# Shaping a minibinder to the helices and loops of catalase

A lysine at the end of one catalase helix stands out in this site, with aromatic side chains on one side and a short polar loop on the other. The starting minibinder approaches it with two helices and a long connecting loop.

Target sequence: MSYQYDRYLAQHKSNVEAGFRWLQKNLPEITEGSGAEHNIVFAHDQSKTEPDEYGPYDIYFYGGNRSYGVVEDFRKAWLLHIHRNPHHWQYWVLINDDPEEGEIILEMPYCYILEMICDWWSFSWFKGNLLEIFSWYEERKSYIKLHPNTRRLVEDILGRIKNKLGEVIVNEINR

Starting binder: MSKETKIALKYLEKFNKAAKEIYKENGVDGDSPEDNGEIPPEVKRLVKELKEIILSELKKAIKKV

All structures and outcomes here are computed, and no experiment supports the judgments about binding. Each candidate carries mutations in the binder and is compared with the incumbent, the best design so far.

## The connecting loop and the flanking helices

Is S32->P/N36->Y predicted to improve binding to the target? Yes, it is an improvement. Binder S32 only grazes the target, whereas proline packs against the target's W120, F123 and W136. N36 hydrogen-bonds to the target's Y8; tyrosine packs against Y8, F123 and F126 and hydrogen-bonds to H12 and S122. Both rings plausibly suit this aromatic surface, though neither can be credited alone. This candidate becomes the incumbent.

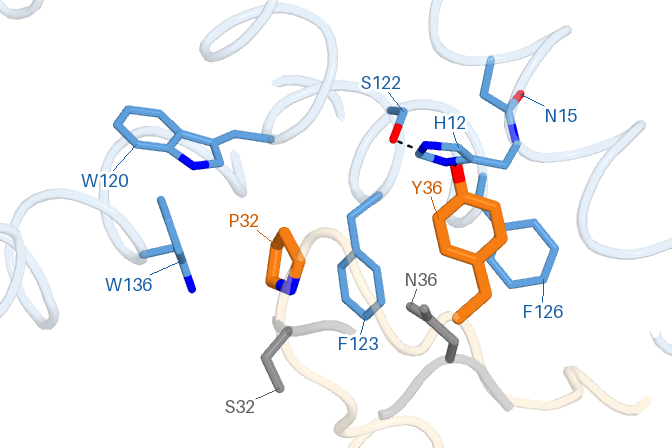
S32->P/N36->Y near the target's H12, S122, F123 and W136, with old side chains gray, new ones orange and target residues blue. The close-ups each come from a single predicted structure, whose polar contacts are dashed; the text follows the consensus of the predictions, so the two can differ.

Is F15->Y/I62->Y expected to be a poorer binder than the incumbent? Yes, far poorer. Binder Y15 keeps the phenylalanine's packing on the target's N129 and adds a hydrogen bond to the G128 backbone. Y62 rests on the target's I173, as isoleucine did. Binder K20 loses its bond to the target's S135, but these contacts hardly explain so large a drop.

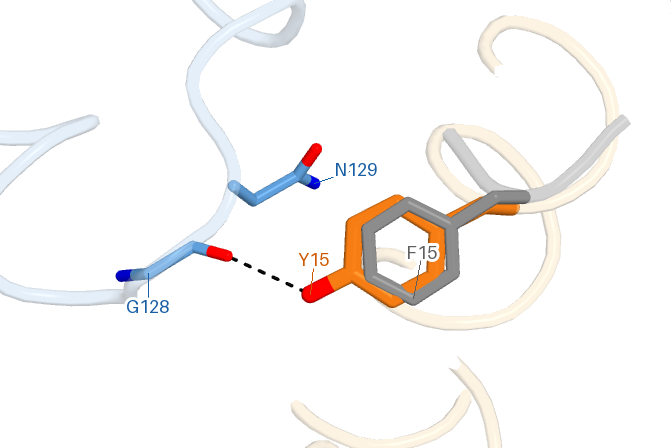
F15->Y beside the target's G128 and N129.

Does V28->Y/K59->T impair predicted binding? No, it is left about intact. Binder V28 barely reaches the target's K127, while Y28 bonds to it through the backbone, which needs no aromatic ring. Threonine at 59 packs on the target's I173 as lysine did, suggesting that this contact needs no charge. The incumbent stays.

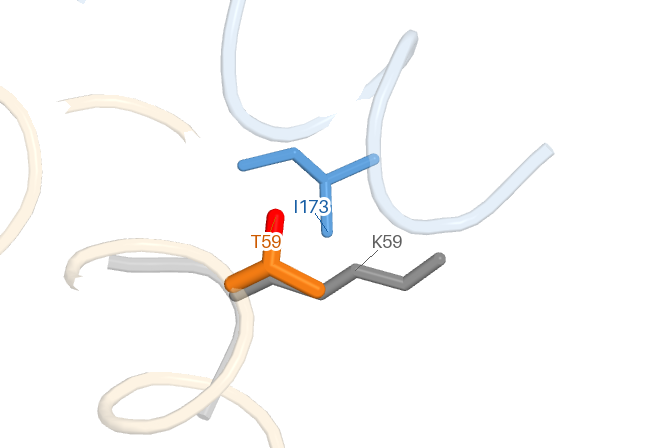
K59->T beside the target's I173.

Would E4->T/N16->L bind more weakly than the incumbent, or more strongly? Much more weakly, the prediction suggests, and the complex cannot be placed reliably. In the incumbent, binder E4 packs on the target's V170 and N16 hydrogen-bonds to N129. Leucine's side chain cannot form hydrogen bonds, a plausible cost, but the mutation at 4 may also matter.

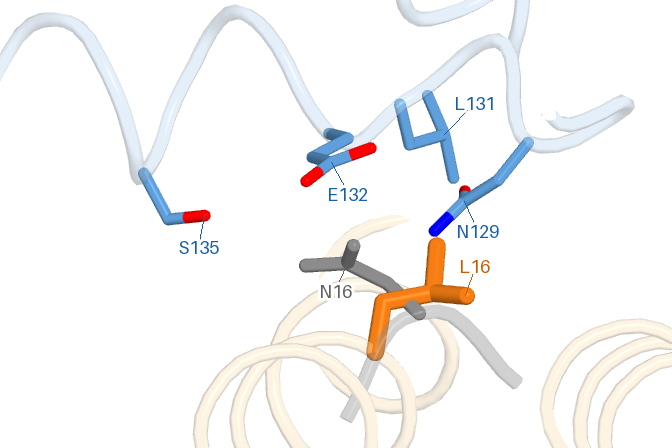
N16->L near the target's N129, L131, E132 and S135.

True or false: I39->L/L55->R would cost the binder some predicted binding? True, binding is lost. Binder L39 still packs on the target's F126 and K127. Arginine at 55 exchanges a marginal contact with the target's I169 for a salt bridge to E172. Meanwhile, binder N16 loses its packing on the target's N129, and P32 leaves W136, so the new bridge may come at the price of fit elsewhere.

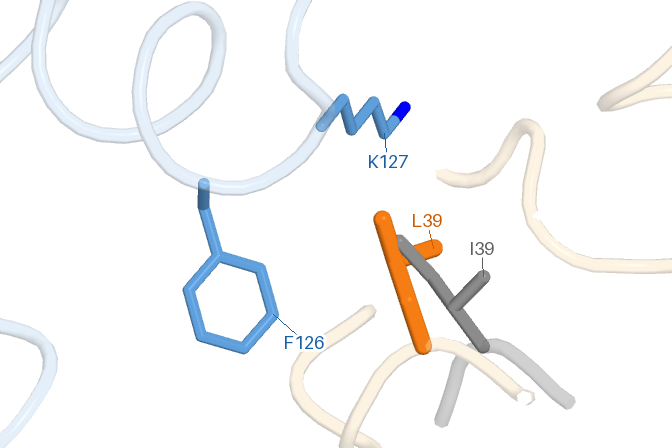
I39->L beside the target's F126 and K127.

Does K20->Q/I39->T represent an improvement in modelled binding? No, a large regression. Binder K20 hydrogen-bonds to the target's S135, whereas glutamine only brushes N129 and E132. I39 packs on the target's F126 and K127, but the smaller, polar threonine scarcely reaches F126. Losing either the lysine's reach or the isoleucine's hydrophobic bulk could be responsible.

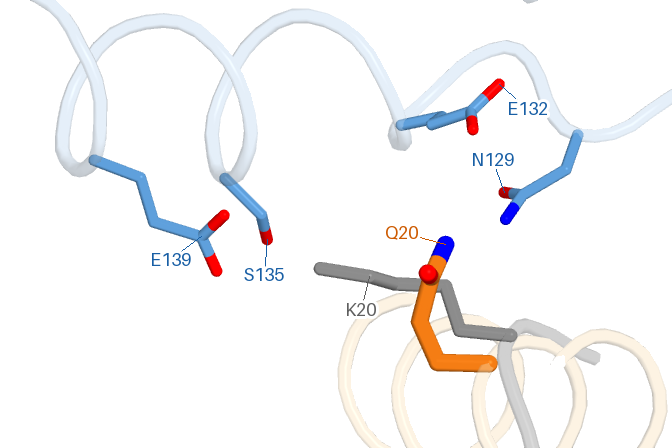
K20->Q near the target's N129, E132, S135 and E139.

## The first helix and the aromatic patch

Is L9->Y/P32->L a poorer binder in the prediction? Yes, much poorer. Binder L9 packs on the target's K162 and G166; tyrosine adds hydrogen bonds to the backbone there, but neighboring T5 and A8 lose packing. Leucine at 32 holds none of proline's contacts with the target's W120, F123 and W136. The tyrosine may crowd the helix, and the loop may need proline's rigidity.

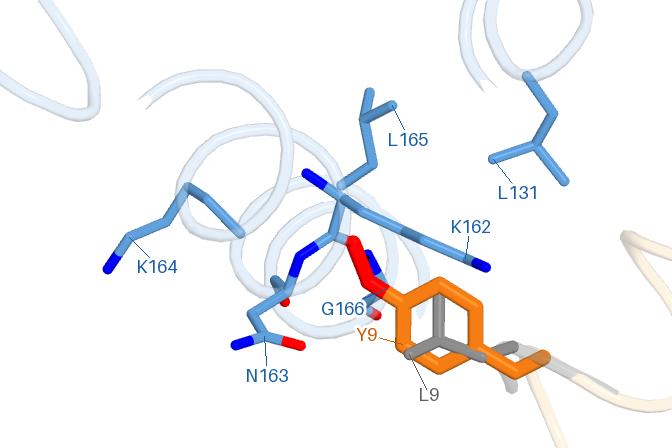
L9->Y near the target's K162, N163 and G166.

Does N16->S/G30->P impair computed binding? No, it improves it. Binder S16 keeps the asparagine's hydrogen bonding to the target's N129 while giving up its packing. G30 hardly touches the target, but proline packs on F123, F126 and K127 and bonds to K127 through its backbone. Salt bridges also form from binder E13 to target K162 and from binder K20 to target E132. A stiffer, better-packed loop is a plausible cause, although serine may contribute. This is the new incumbent.

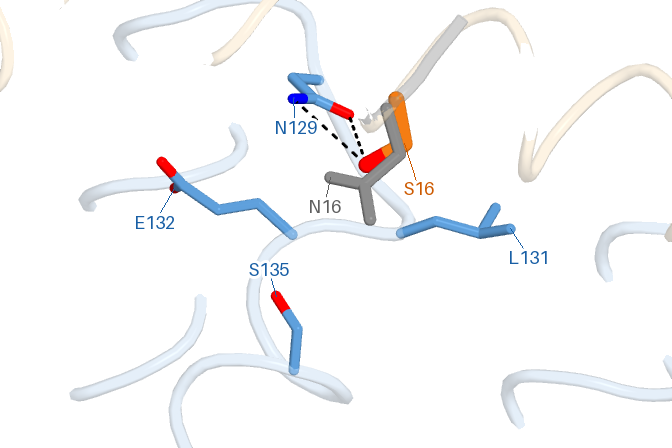
N16->S near the target's N129, L131 and E132.

Would L12->I/D29->Y be expected to bind more weakly or more strongly? More weakly, most likely. Binder I12 retains leucine's partners, the target's L131 and I169. D29 forms a salt bridge with the target's K127, which tyrosine barely touches. The lost charge pairing could matter, as could isoleucine's different branching within the helix.

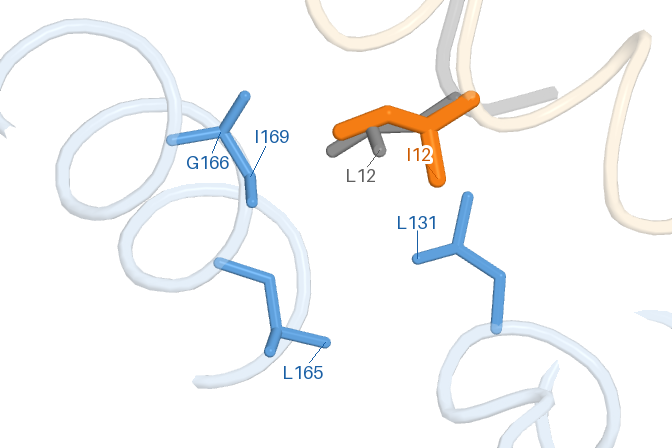
L12->I near the target's L131, L165, G166 and I169.

True or false: L9->I/Y36->H would give up some predicted binding? False, binding is retained, with no gain to displace the incumbent. Binder I9 keeps the target's K162 but loses G166. Histidine at 36 drops tyrosine's hydrogen bonds to the target's H12 and S122 and packs on Y8 and F61 instead. Those bonds appear dispensable, perhaps because the ring finds another aromatic resting place.

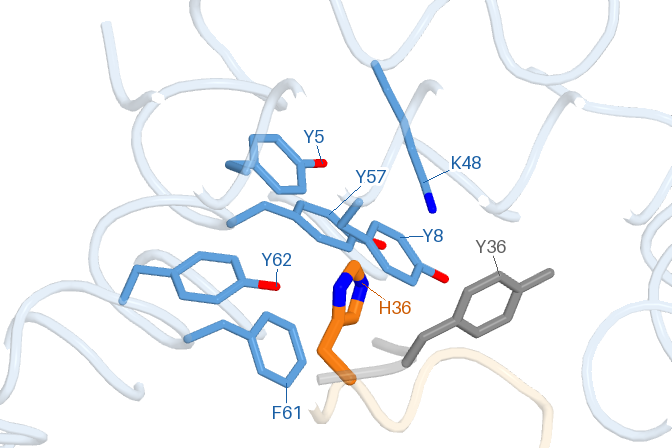
Y36->H near the target's Y8 and F61, with the old binder laid onto the new pose.

Is D31->G/Y36->H modelled as an improvement in binding? No, it is neither better nor worse. Binder D31 forms a salt bridge with the target's K127 and packs on W136, but sits near the like-charged E132. Glycine sheds attraction and repulsion together, which may balance out. H36 again leaves the tyrosine's hydrogen bonds behind, settling against the target's Y8, F61 and Y62. Neither mutation is kept.

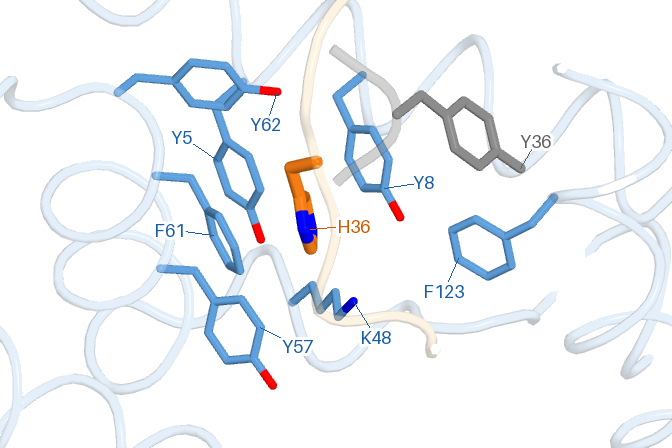
Y36->H near the target's Y8, F61 and Y62.

Is D31->G/E34->S predicted to be a poorer binder than the incumbent? No, an equivalent one, and the incumbent remains. Binder G31 makes no lasting contact, so the aspartate's salt bridge to the target's K127 again looks expendable. At 34, glutamate and serine both merely skim the target's Y8 and F123, leaving little to lose.

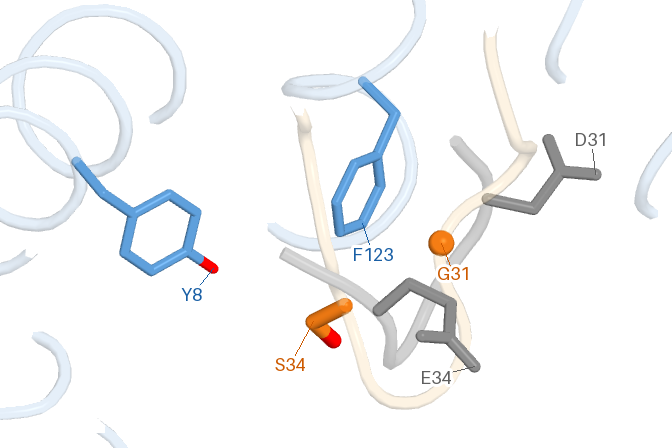
D31->G/E34->S near the target's Y8 and F123, with the old binder laid onto the new pose.

Does E34->S/D35->E impair modelled binding? No, it stays about level, and neither mutation carries forward. Binder S34 replaces glutamate's faint contacts with a hydrogen bond to the target's K127. D35 packs on the target's Y8 and F61, while the longer glutamate reaches H12, S122, F123 and F126. These are Y36's partners in the incumbent, so the loop may be exchanging one occupant for another.

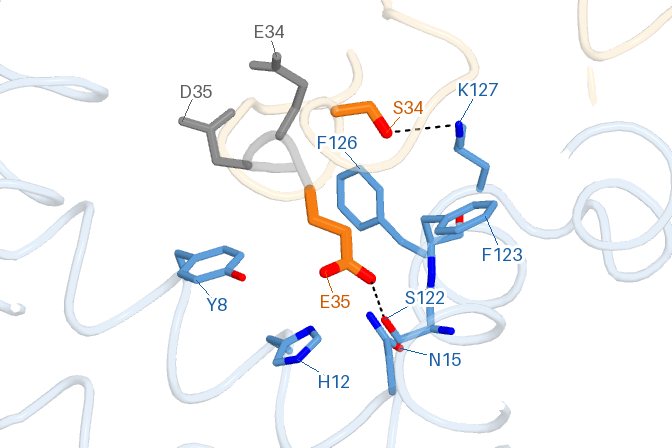
E34->S/D35->E near the target's Y8, H12, S122, F123 and K127.

## Around the target's W78, K127 and N129

Would E13->L/P33->A bind more weakly or more strongly? Far more weakly by prediction, with no trustworthy pose to inspect. In the incumbent, binder E13 forms a salt bridge with the target's K162, and P33 packs on W78. Leucine removes the charge and alanine removes a ring that restrains the loop, and either loss might unsettle the complex.

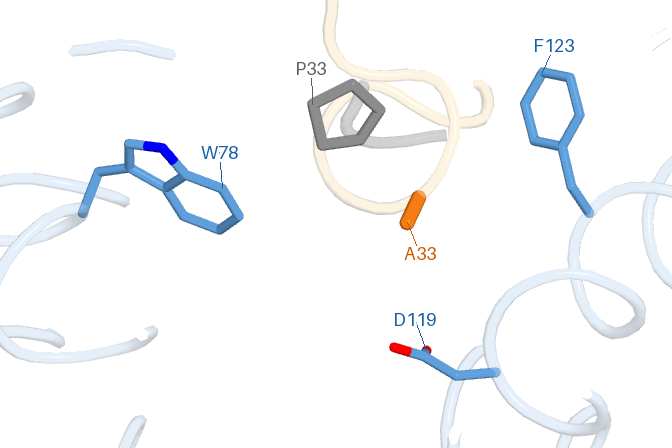
P33->A near the target's W78, D119 and F123.

True or false: E4->T/V47->Y would lower the expected binding? True, and by a lot. Binder T4 packs on the target's V170 as glutamate did. V47 barely meets the target's K127, whereas tyrosine packs on G128 and hydrogen-bonds to its backbone. Salt bridges from binder K20 to target E132 and from binder D29 to target K127 vanish, but they also vanish in candidates that hold level, so the cause is unclear.

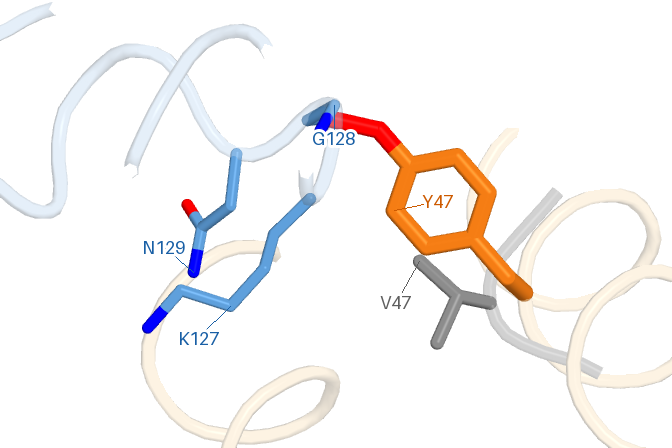
V47->Y beside the target's K127, G128 and N129.

Does S16->T/I39->V improve predicted binding? No, it is a large regression. Binder T16 keeps a hydrogen bond to the target's N129 and packs on E132, but loses the backbone bond that serine had. V39 still touches the target's F126 but no longer packs on K127. Valine may be too short here, or threonine's branching may disturb the helix.

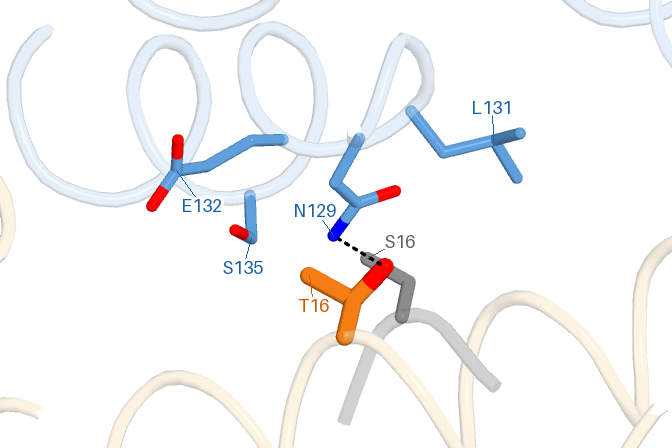
S16->T near the target's N129, L131 and E132.

## The whole interface

The best design carries N16->S/G30->P/S32->P/N36->Y and is predicted to bind better than the start, with a confidently modelled interface.

Final binder: MSKETKIALKYLEKFSKAAKEIYKENGVDPDPPEDYGEIPPEVKRLVKELKEIILSELKKAIKKV

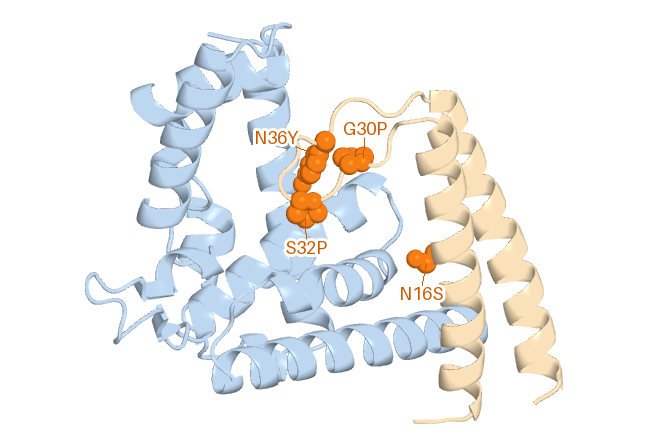
The whole final complex, with the target pale blue, the binder pale orange and side chains that differ from the start as orange spheres.

The predictions favor a proline-rich binder loop, with P30, P32 and P33 against the target's W78, W120, F123, F126 and W136. Position 36 accommodates tyrosine or histidine near the target's Y8, while binder positions 31 and 34 tolerate smaller residues. Isoleucine is favored at 39, against the target's F126 and K127, since every candidate replacing it fares worse.

On the binder's first helix, the predictions favor a small hydrogen-bonding residue at 16 facing the target's N129, leucine at 12 against L131, and glutamate at 13 and lysine at 20 opposite K162 and E132. The second helix rests on the target's I173 through binder positions 58, 59 and 62.

Because mutations come in pairs, individual blame remains uncertain. Still, the predictions discourage threonine at binder position 4, removing the loop's prolines, and placing tyrosines along the helices, where a new hydrogen bond to the target's backbone repeatedly accompanies weaker computed binding.